# Reading an antibody interface on slr0729

The antibody Fv studied here covers a patch of the Synechocystis thylakoid-associated protein slr0729 where strands rich in hydrophobic side chains meet acidic helices and a glycine-rich loop. All structures and binding outcomes are computed, with none measured experimentally.

Target: MTSTTPEIEALAADIGEQIAIDVAKWNLFLAEAHLHIPLAERVYPLLEKDELGRAGVEAALKDLSVAIGGGKVNISLLDALSSTMVNRLLTLLEEYQSKNF

Starting design: VH: EVQLVQSGAEVKKPGASVKVSCKASGYTFTGYFIHWVRQAPGQGLEWIGGISLTLDQLYYRRKFQGRVTMTADTSTSTVYMELSSLRSEDTAVYYCARFNTNARTGTIGFDYWGQGTLVTVSS VL: DVQVTQSPSSLSASVGDRVTITCRSSQSLGYFLNINMLSWYLHKPGKAPQLLIYDASNRVSGVPDRFSGSGSGTDFTLTISSLQPEDFATYYCLQYWENTWTFGQGTKVEIK

Here is the predicted structure of the unmutated complex.
């Protein structure tokens, strides 16, 4: 039984293949990290309610945890993304909203 | 359907360069990593490098840094690998391959490969 | 760079045998998100390598149940529970941690 709608899964796929954890020398797409669906679930309501904005997107990113050092340390997904990736995510969400709402 | 079509076989002398092309179709070209992998006669698979079109970044295996250049032409959906200062041990079949993320297919790894390009380096 | 060593380099086995192949990485592959970034491929001459297992233990859709992957950190195993005639091939592990992609040297599985 899937826990997501087809719409959330479609948004998650777009996020997962375009947004990467890219701080330091890493390039791990969110789909590789299994974070694309949790992120889509958190940002989709912003699109539905027409409340999309940087603050809301950053809050969603802060709410997601990234374990590093073999699980010794947790940082937020916001801390794991460059400003370029956060800007790309916001643009992606704006375009998705325009096409689908 | 995803396809990666490579340029034809090459015969080169030591010291020369070779440039192999890999034309992609059937998917959003700029959304994927394209890598080059070779196999010399009687040897295993050896990763050479890759180009992330999403991140606009190049990654070369250390052994090949200084001799390899990878480029892409988005207007033709083609990736190129150029290897210079060729030696006989560079004789191999060279493959391009797409590295898939888990976004749509549920797999992570090299899912589609070109047909291979034989490069022979001989005097 | 991350180094990856496979063992054995080759083996001979009969149809129906259980076969195990190991792959050892010079660095832990589960550093990020505890995802062990190691995959297994089957490669036959004249054909493209076929992805069998990704993230150490996830079997690709369509790959037979007899193939399984296990391990974490630096030590990984591919198991073929009951070898079939079509499993005669060379097997490779691939690590894809931290912007490098390194194949093991390969394990040739020959049928007696």
């Amino acid at each position: 039984m899937t826990s997501t709608t087809p719409e959330i899964e479609a948004l998650a796929a777009d996020i997962g293949e375009q947004i990467a954890i890219d701080v330091a020398k890493w390039n791990l797409f969110l789909a590789e990290a299994h974070l694309h669906i949790p992120l889509a679930e958190r940002v989709y309501p912003l699109l539905e309610k027409d409340e999309l904005g940087r603050a809301g997107v950053e809050a969603a990113l802060k709410d997601l945890s990234v374990a590093i050092g073999g699980g010794k340390v947790n940082i937020s997904l916001l801390d794991a993304l460059s400003s370029t990736m956060v800007n790309r995510l916001l643009t992606l969400l704006e375009e998705y909203q325009s096409k689908n709402f | 359907e995803v396809q990666l079509v490579q340029s034809g076989a090459e015969v080169k002398k030591p010291g020369a360069s070779v440039k192999v092309s890999c034309k992609a179709s059937g998917y959003t070209f700029t959304g994927y990593f394209i890598h080059w992998v070779r196999q010399a006669p009687g040897q295993g698979l050896e990763w050479i490098g890759g180009i992330s079109l999403t991140l606009d970044q190049l990654y070369y295996r250390r052994k090949f840094q200084g001799r390899v250049t990878m480029t892409a032409d988005t207007s033709t959906s083609t990736v190129y690998m150029e290897l210079s200062s060729l030696r006989s041990e560079d004789t191999a079949v060279y493959y391009c391959a797409r590295f898939n993320t888990n976004a749509r297919t549920g797999t992570i790894g090299f899912d589609y490969w070109g047909q291979g390009t034989l490069v022979t380096v001989s005097s | 760079d991350v180094q990856v060593t496979q063992s054995p380099s080759s083996l001979s086995a009969s149809v129906g045998d259980r076969v195990t192949i190991t792959c050892r990485s010079s660095q832990s592959l589960g550093y990020f998100l505890n995802i062990n970034m190691l995959s297994w491929y089957l490669h036959k001459p004249g054909k493209a390598p076929q992805l069998l297992i990704y993230d150490a233990s996830n079997r690709v859709s369509g790959v037979p149940d007899r193939f399984s992957g296990s391990g974490s950190g630096t030590d990984f195993t591919l198991t073929i529970s009951s070898l079939q005639p079509e499993d005669f091939a060379t097997y490779y592990c691939l690590q894809y941690w931290e912007n490098t992609w390194t194949f093991g040297q390969g394990t040739k599985v020959e049928i007696k």

Binder residues carry H: (heavy chain) or L: (light chain), and unprefixed residues belong to the target. Numbering runs sequentially along each chain. Each mutant is built on and compared with the working design, the best so far.

## Mutant 1

Problem: What does L:Y31F/L:F32L do in CDR-L1?

Solution: It ranks lower. Originally, L:Y31 lies against W26, I68 and G69, while L:F32 nestles among I21, W26, L28, V66 and I68. The mutant cannot be placed reliably, so its contacts offer no explanation.

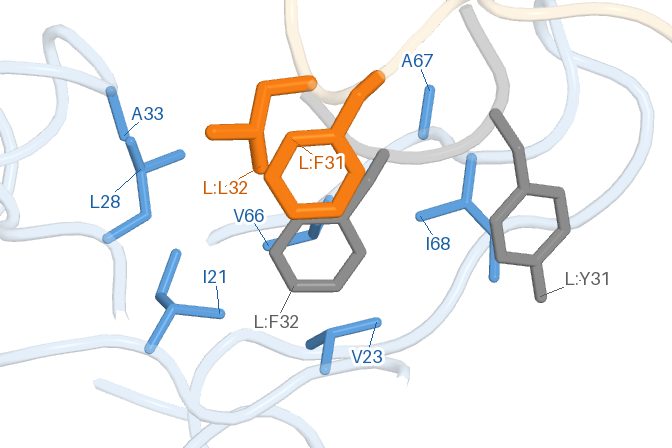
L:Y31F/L:F32L with target I21, L28, V66 and I68, old binder overlaid on the new pose (old side chains gray, new orange, target blue). These views use one predicted model apiece and draw its polar contacts as dashes; the description keeps to bonds found in a majority of the models.

## Mutant 2

Problem: How does H:A103W/H:R104V in CDR-H3 fare?

Solution: It underperforms in silico. H:A103 originally touches A13 and E17, and H:R104 forms salt bridges with D14 and E17. The new pose is uncertain, but lost charge or added bulk could be responsible.

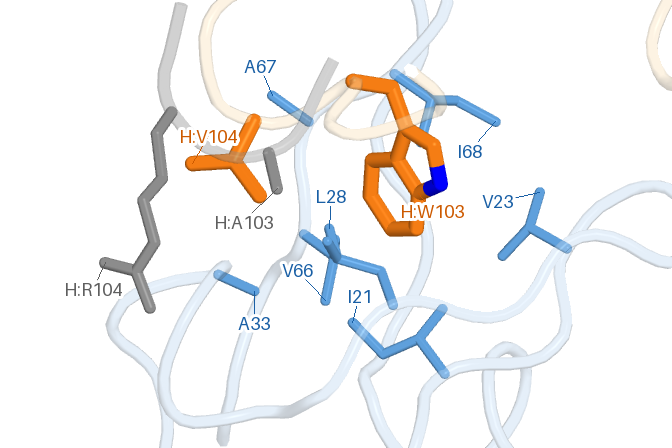
H:A103W/H:R104V, old binder overlaid on the new pose, with target I21, L28 and V66 drawn.

## Mutant 3

Problem: What follows from L:F32I/L:Y96R, in CDR-L1 and CDR-L3?

Solution: The mutant ranks far higher and becomes the working design. Where L:Y96 had no lasting contact, L:R96 forms a salt bridge with E32, hydrogen-bonds to the N27 backbone and rests against L28. The smaller L:I32 retains only W26 and L28. Elsewhere, L:D55 gains a hydrogen bond to H34, and L:W97 and L:E98 meet W26. Arginine's reach and charge plausibly drive the gain, though neither mutation is tested alone.

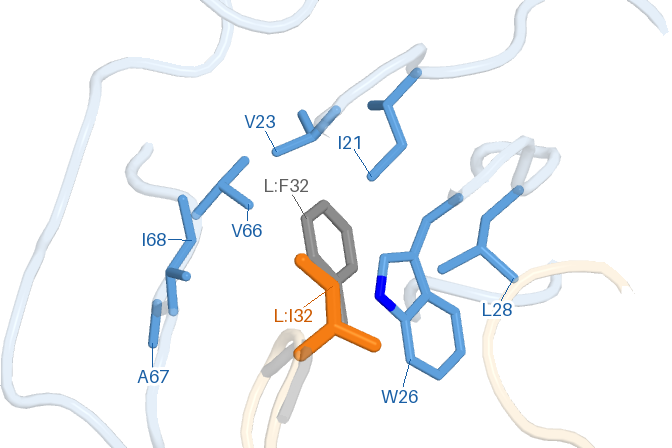
L:F32I with target I21, W26, L28, V66 and I68.

## Mutant 4

Problem: Where does the CDR-L1 pair L:G30A/L:N34G rank?

Solution: About level, so the working design stays. L:A30 grazes G70 just as glycine did, and L:G34 gives up faint contacts with A67, G70 and G71. Both positions appear peripheral.

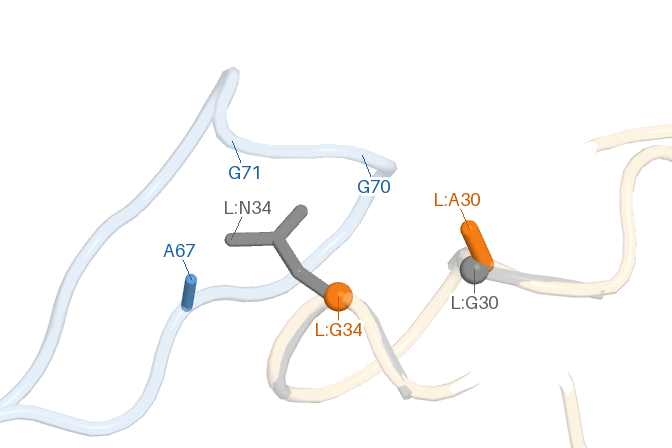
L:G30A/L:N34G with target A67, G70 and G71.

## Mutant 5

Problem: What happens with H:F33W/L:R96W, in CDR-H1 and CDR-L3?

Solution: The mutant is less likely to bind, by the model. H:W33 reaches F29, whereas H:F33 has no persistent contact in the working design. L:W96 lies against W26 and L28 but forfeits the E32 salt bridge and N27 backbone bond. Aromatic packing seems a poor substitute for these polar links.

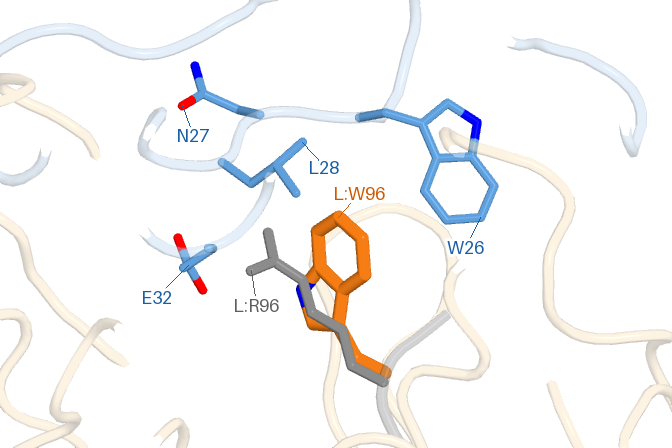
L:R96W with target W26, N27, L28 and E32.

## Mutant 6

Problem: How does H:L55I/L:E98S, in CDR-H2 and CDR-L3, compare?

Solution: It roughly ties and is not kept. H:I55 retains F29 and swaps A20 for N27. L:S98 replaces packing against K25 and W26 with a hydrogen bond to the K25 backbone. These exchanges may balance out.

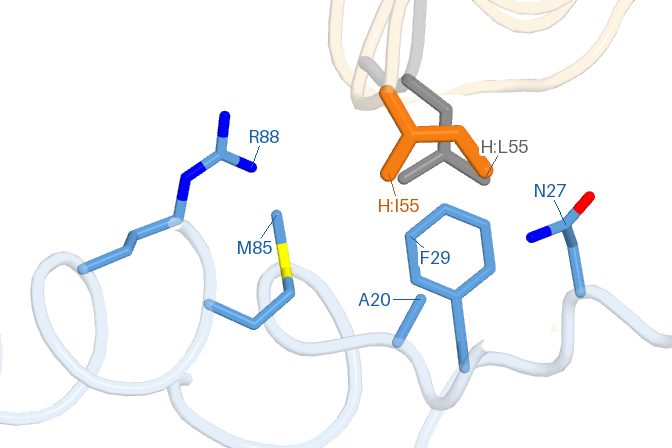
H:L55I with target A20, N27 and F29.

## Mutant 7

Problem: What is the effect of L:I32L/L:W97F, in CDR-L1 and CDR-L3?

Solution: The ranking hardly moves, and the working design stands. L:L32 still meets W26 and L28, and L:F97 still meets W26. Similar hydrophobic side chains seem tolerated, even though the bond from L:D55 to H34 disappears.

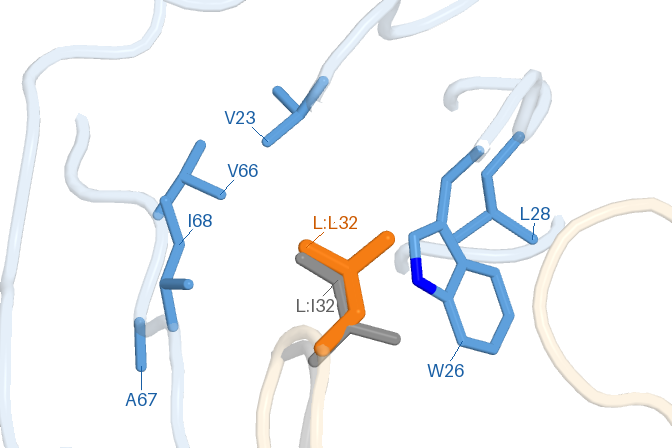
L:I32L with target V23, W26 and L28.

## Mutant 8

Problem: How does H:Q57K/L:M37F, in CDR-H2 and CDR-L1, perform?

Solution: It slightly outperforms the working design in silico and replaces it. H:K57 settles against N27, which glutamine only brushed. L:F37 keeps methionine's L28 contact and adds W26. An aromatic ring plausibly suits this hydrophobic patch, but either mutation could supply the gain.

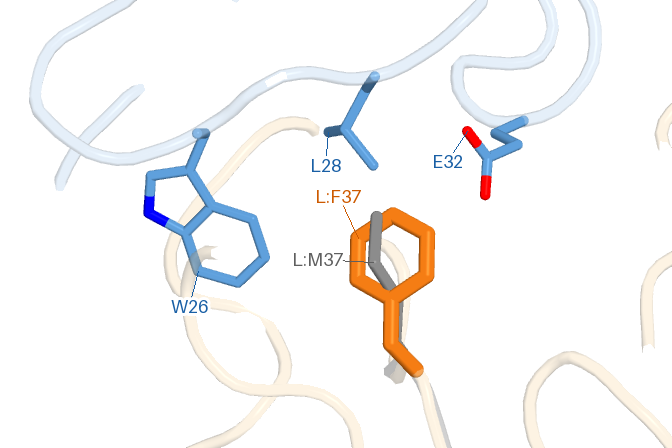
L:M37F with target W26, L28 and E32.

## Mutant 9

Problem: What comes of H:G31S/L:Y31F, in CDR-H1 and CDR-L1?

Solution: The rank is essentially unchanged, and the pair is set aside. Neither H:G31 nor H:S31 engages the target steadily. Lacking the hydroxyl, L:F31 loses W26 but keeps its packing against I68 and G69 and its backbone bonds to G69 and G70.

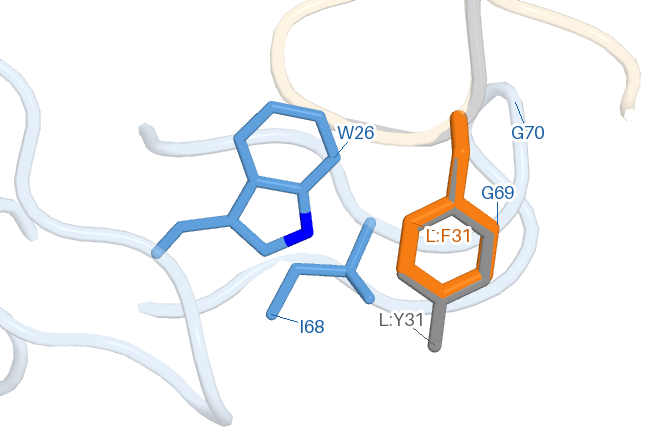
L:Y31F with target W26, I68, G69 and G70.

## Mutant 10

Problem: What if a CDR-H3 mutation joins that pair, giving H:G31S/H:F99Y/L:Y31F?

Solution: This ranks slightly lower. H:Y99 hydrogen-bonds to E32, which phenylalanine only skimmed. H:S31 grazes E17, and L:F31 behaves as before. Comparison with mutant 9 implicates H:F99Y, whose new bond may not repay the cost of stripping water from polar groups.

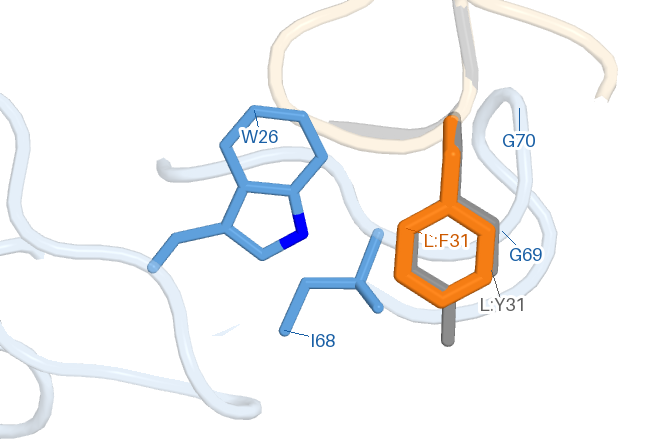
L:Y31F beside target W26, I68, G69 and G70.

## Mutant 11

Problem: How does H:F99Y/L:Y31F fare without the serine?

Solution: It too underperforms slightly in silico. H:Y99 again bonds to E32, and L:F31 again loses W26. The matching outcome suggests that H:G31S matters little.

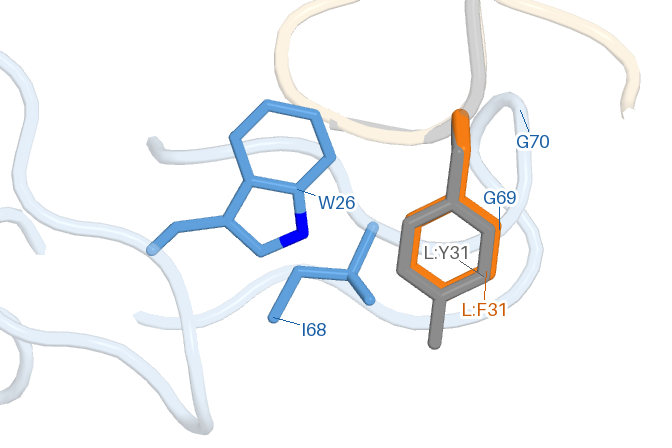
L:Y31F shown with target W26, I68, G69 and G70.

## Mutant 12

Problem: Where does H:F99Y/H:N102G/L:Y31F, with another CDR-H3 change, land?

Solution: About even with the working design, which stays. H:N102 rested against E17, whereas H:G102 only brushes A31 and H36. Neighboring H:T101 gains a backbone-to-backbone bond with E32. Compared with mutant 11, glycine appears to offset the small penalty, perhaps by letting the loop adjust.

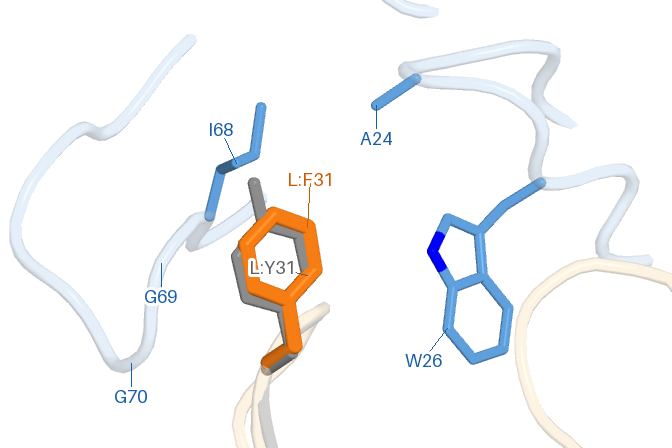
L:Y31F with target A24, W26, I68, G69 and G70.

## Mutant 13

Problem: What does H:F99Y/H:N102G do by itself?

Solution: It also ranks about level and is not adopted. The bonds from H:Y99 and H:T101 to E32 recur. The resemblance to mutant 12 suggests that L:Y31F is nearly neutral.

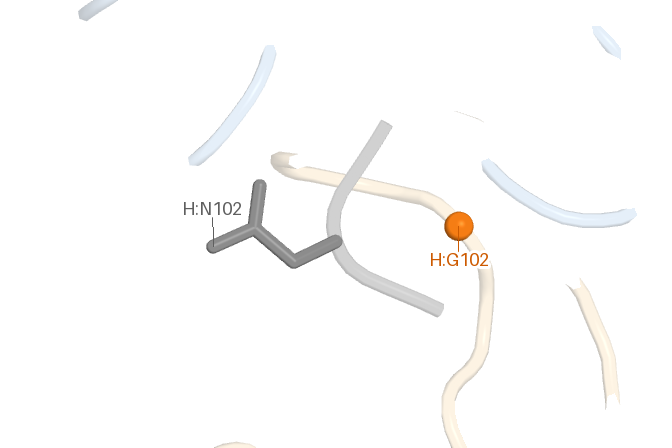
H:N102G, old binder overlaid on the new pose, with no target residue near enough to draw.

## Mutant 14

Problem: How does H:F33P/H:N102G/L:Y31F, spanning CDR-H1, CDR-H3 and CDR-L1, compare?

Solution: It is slightly more likely to bind, by the model, and becomes the working design. H:P33 sits against F29, where H:F33 had no stable contact. H:G102 again accompanies the H:T101 backbone bond to E32, and L:F31 keeps its backbone bonds. The retained H:F99 now presses against E32, while H:Y59 loses its bond to N27. Proline's compact ring may fit well here, but its contribution is not isolated.

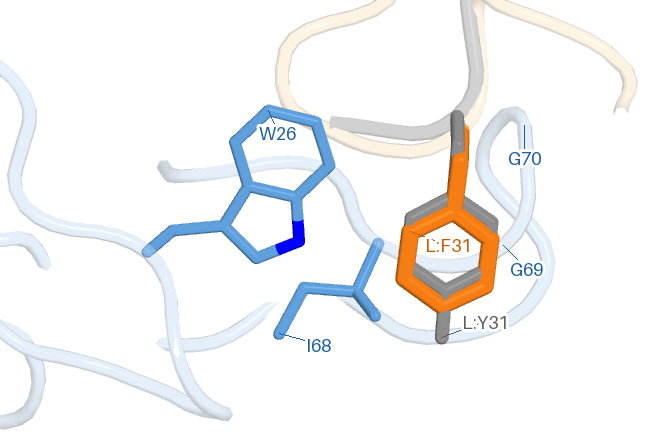
L:Y31F alongside target W26, I68, G69 and G70.

## The resulting design

Mutant 14 is the best overall, ranking far higher than the start with a confidently predicted interface. It carries H:F33P/H:Q57K/H:N102G and L:Y31F/L:F32I/L:M37F/L:Y96R.

Final design: VH: EVQLVQSGAEVKKPGASVKVSCKASGYTFTGYPIHWVRQAPGQGLEWIGGISLTLDKLYYRRKFQGRVTMTADTSTSTVYMELSSLRSEDTAVYYCARFNTGARTGTIGFDYWGQGTLVTVSS VL: DVQVTQSPSSLSASVGDRVTITCRSSQSLGFILNINFLSWYLHKPGKAPQLLIYDASNRVSGVPDRFSGSGSGTDFTLTISSLQPEDFATYYCLQRWENTWTFGQGTKVEIK

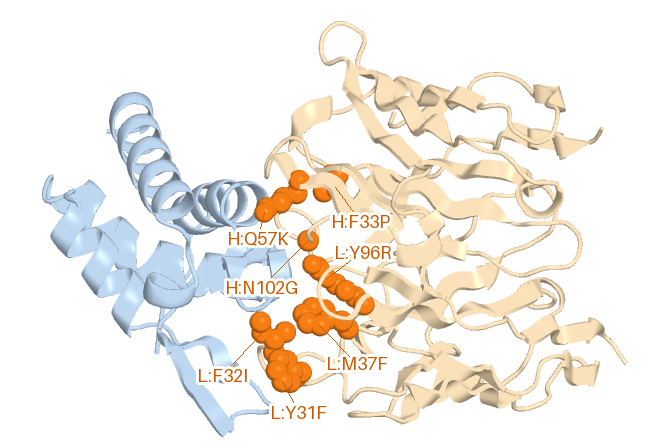
The whole final complex, with the target pale blue, the binder pale orange and side chains that differ from the start as orange spheres.

## What this target wants from a binder

The predictions favor hydrophobic cover for W26 and L28, from isoleucine or leucine at L:32 and aromatic rings at L:37 and L:97. H:P33 and H:L55 similarly cover F29. Either tyrosine or phenylalanine serves at L:31, whose backbone pairs with the glycine-rich loop.

They also favor arginine facing the acidic helices, with L:R96 at E32 and H:R104 at D14 and E17. Glycine at H:102 appears to help the neighboring backbone reach E32.

By the model, the changes to avoid are those that remove either arginine, although both were replaced only alongside another mutation. L:Y31F/L:F32L is disfavored in the starting design, even though each residue is tolerated later. Tyrosine at H:99 brings no predicted advantage over phenylalanine, despite its extra hydrogen bond.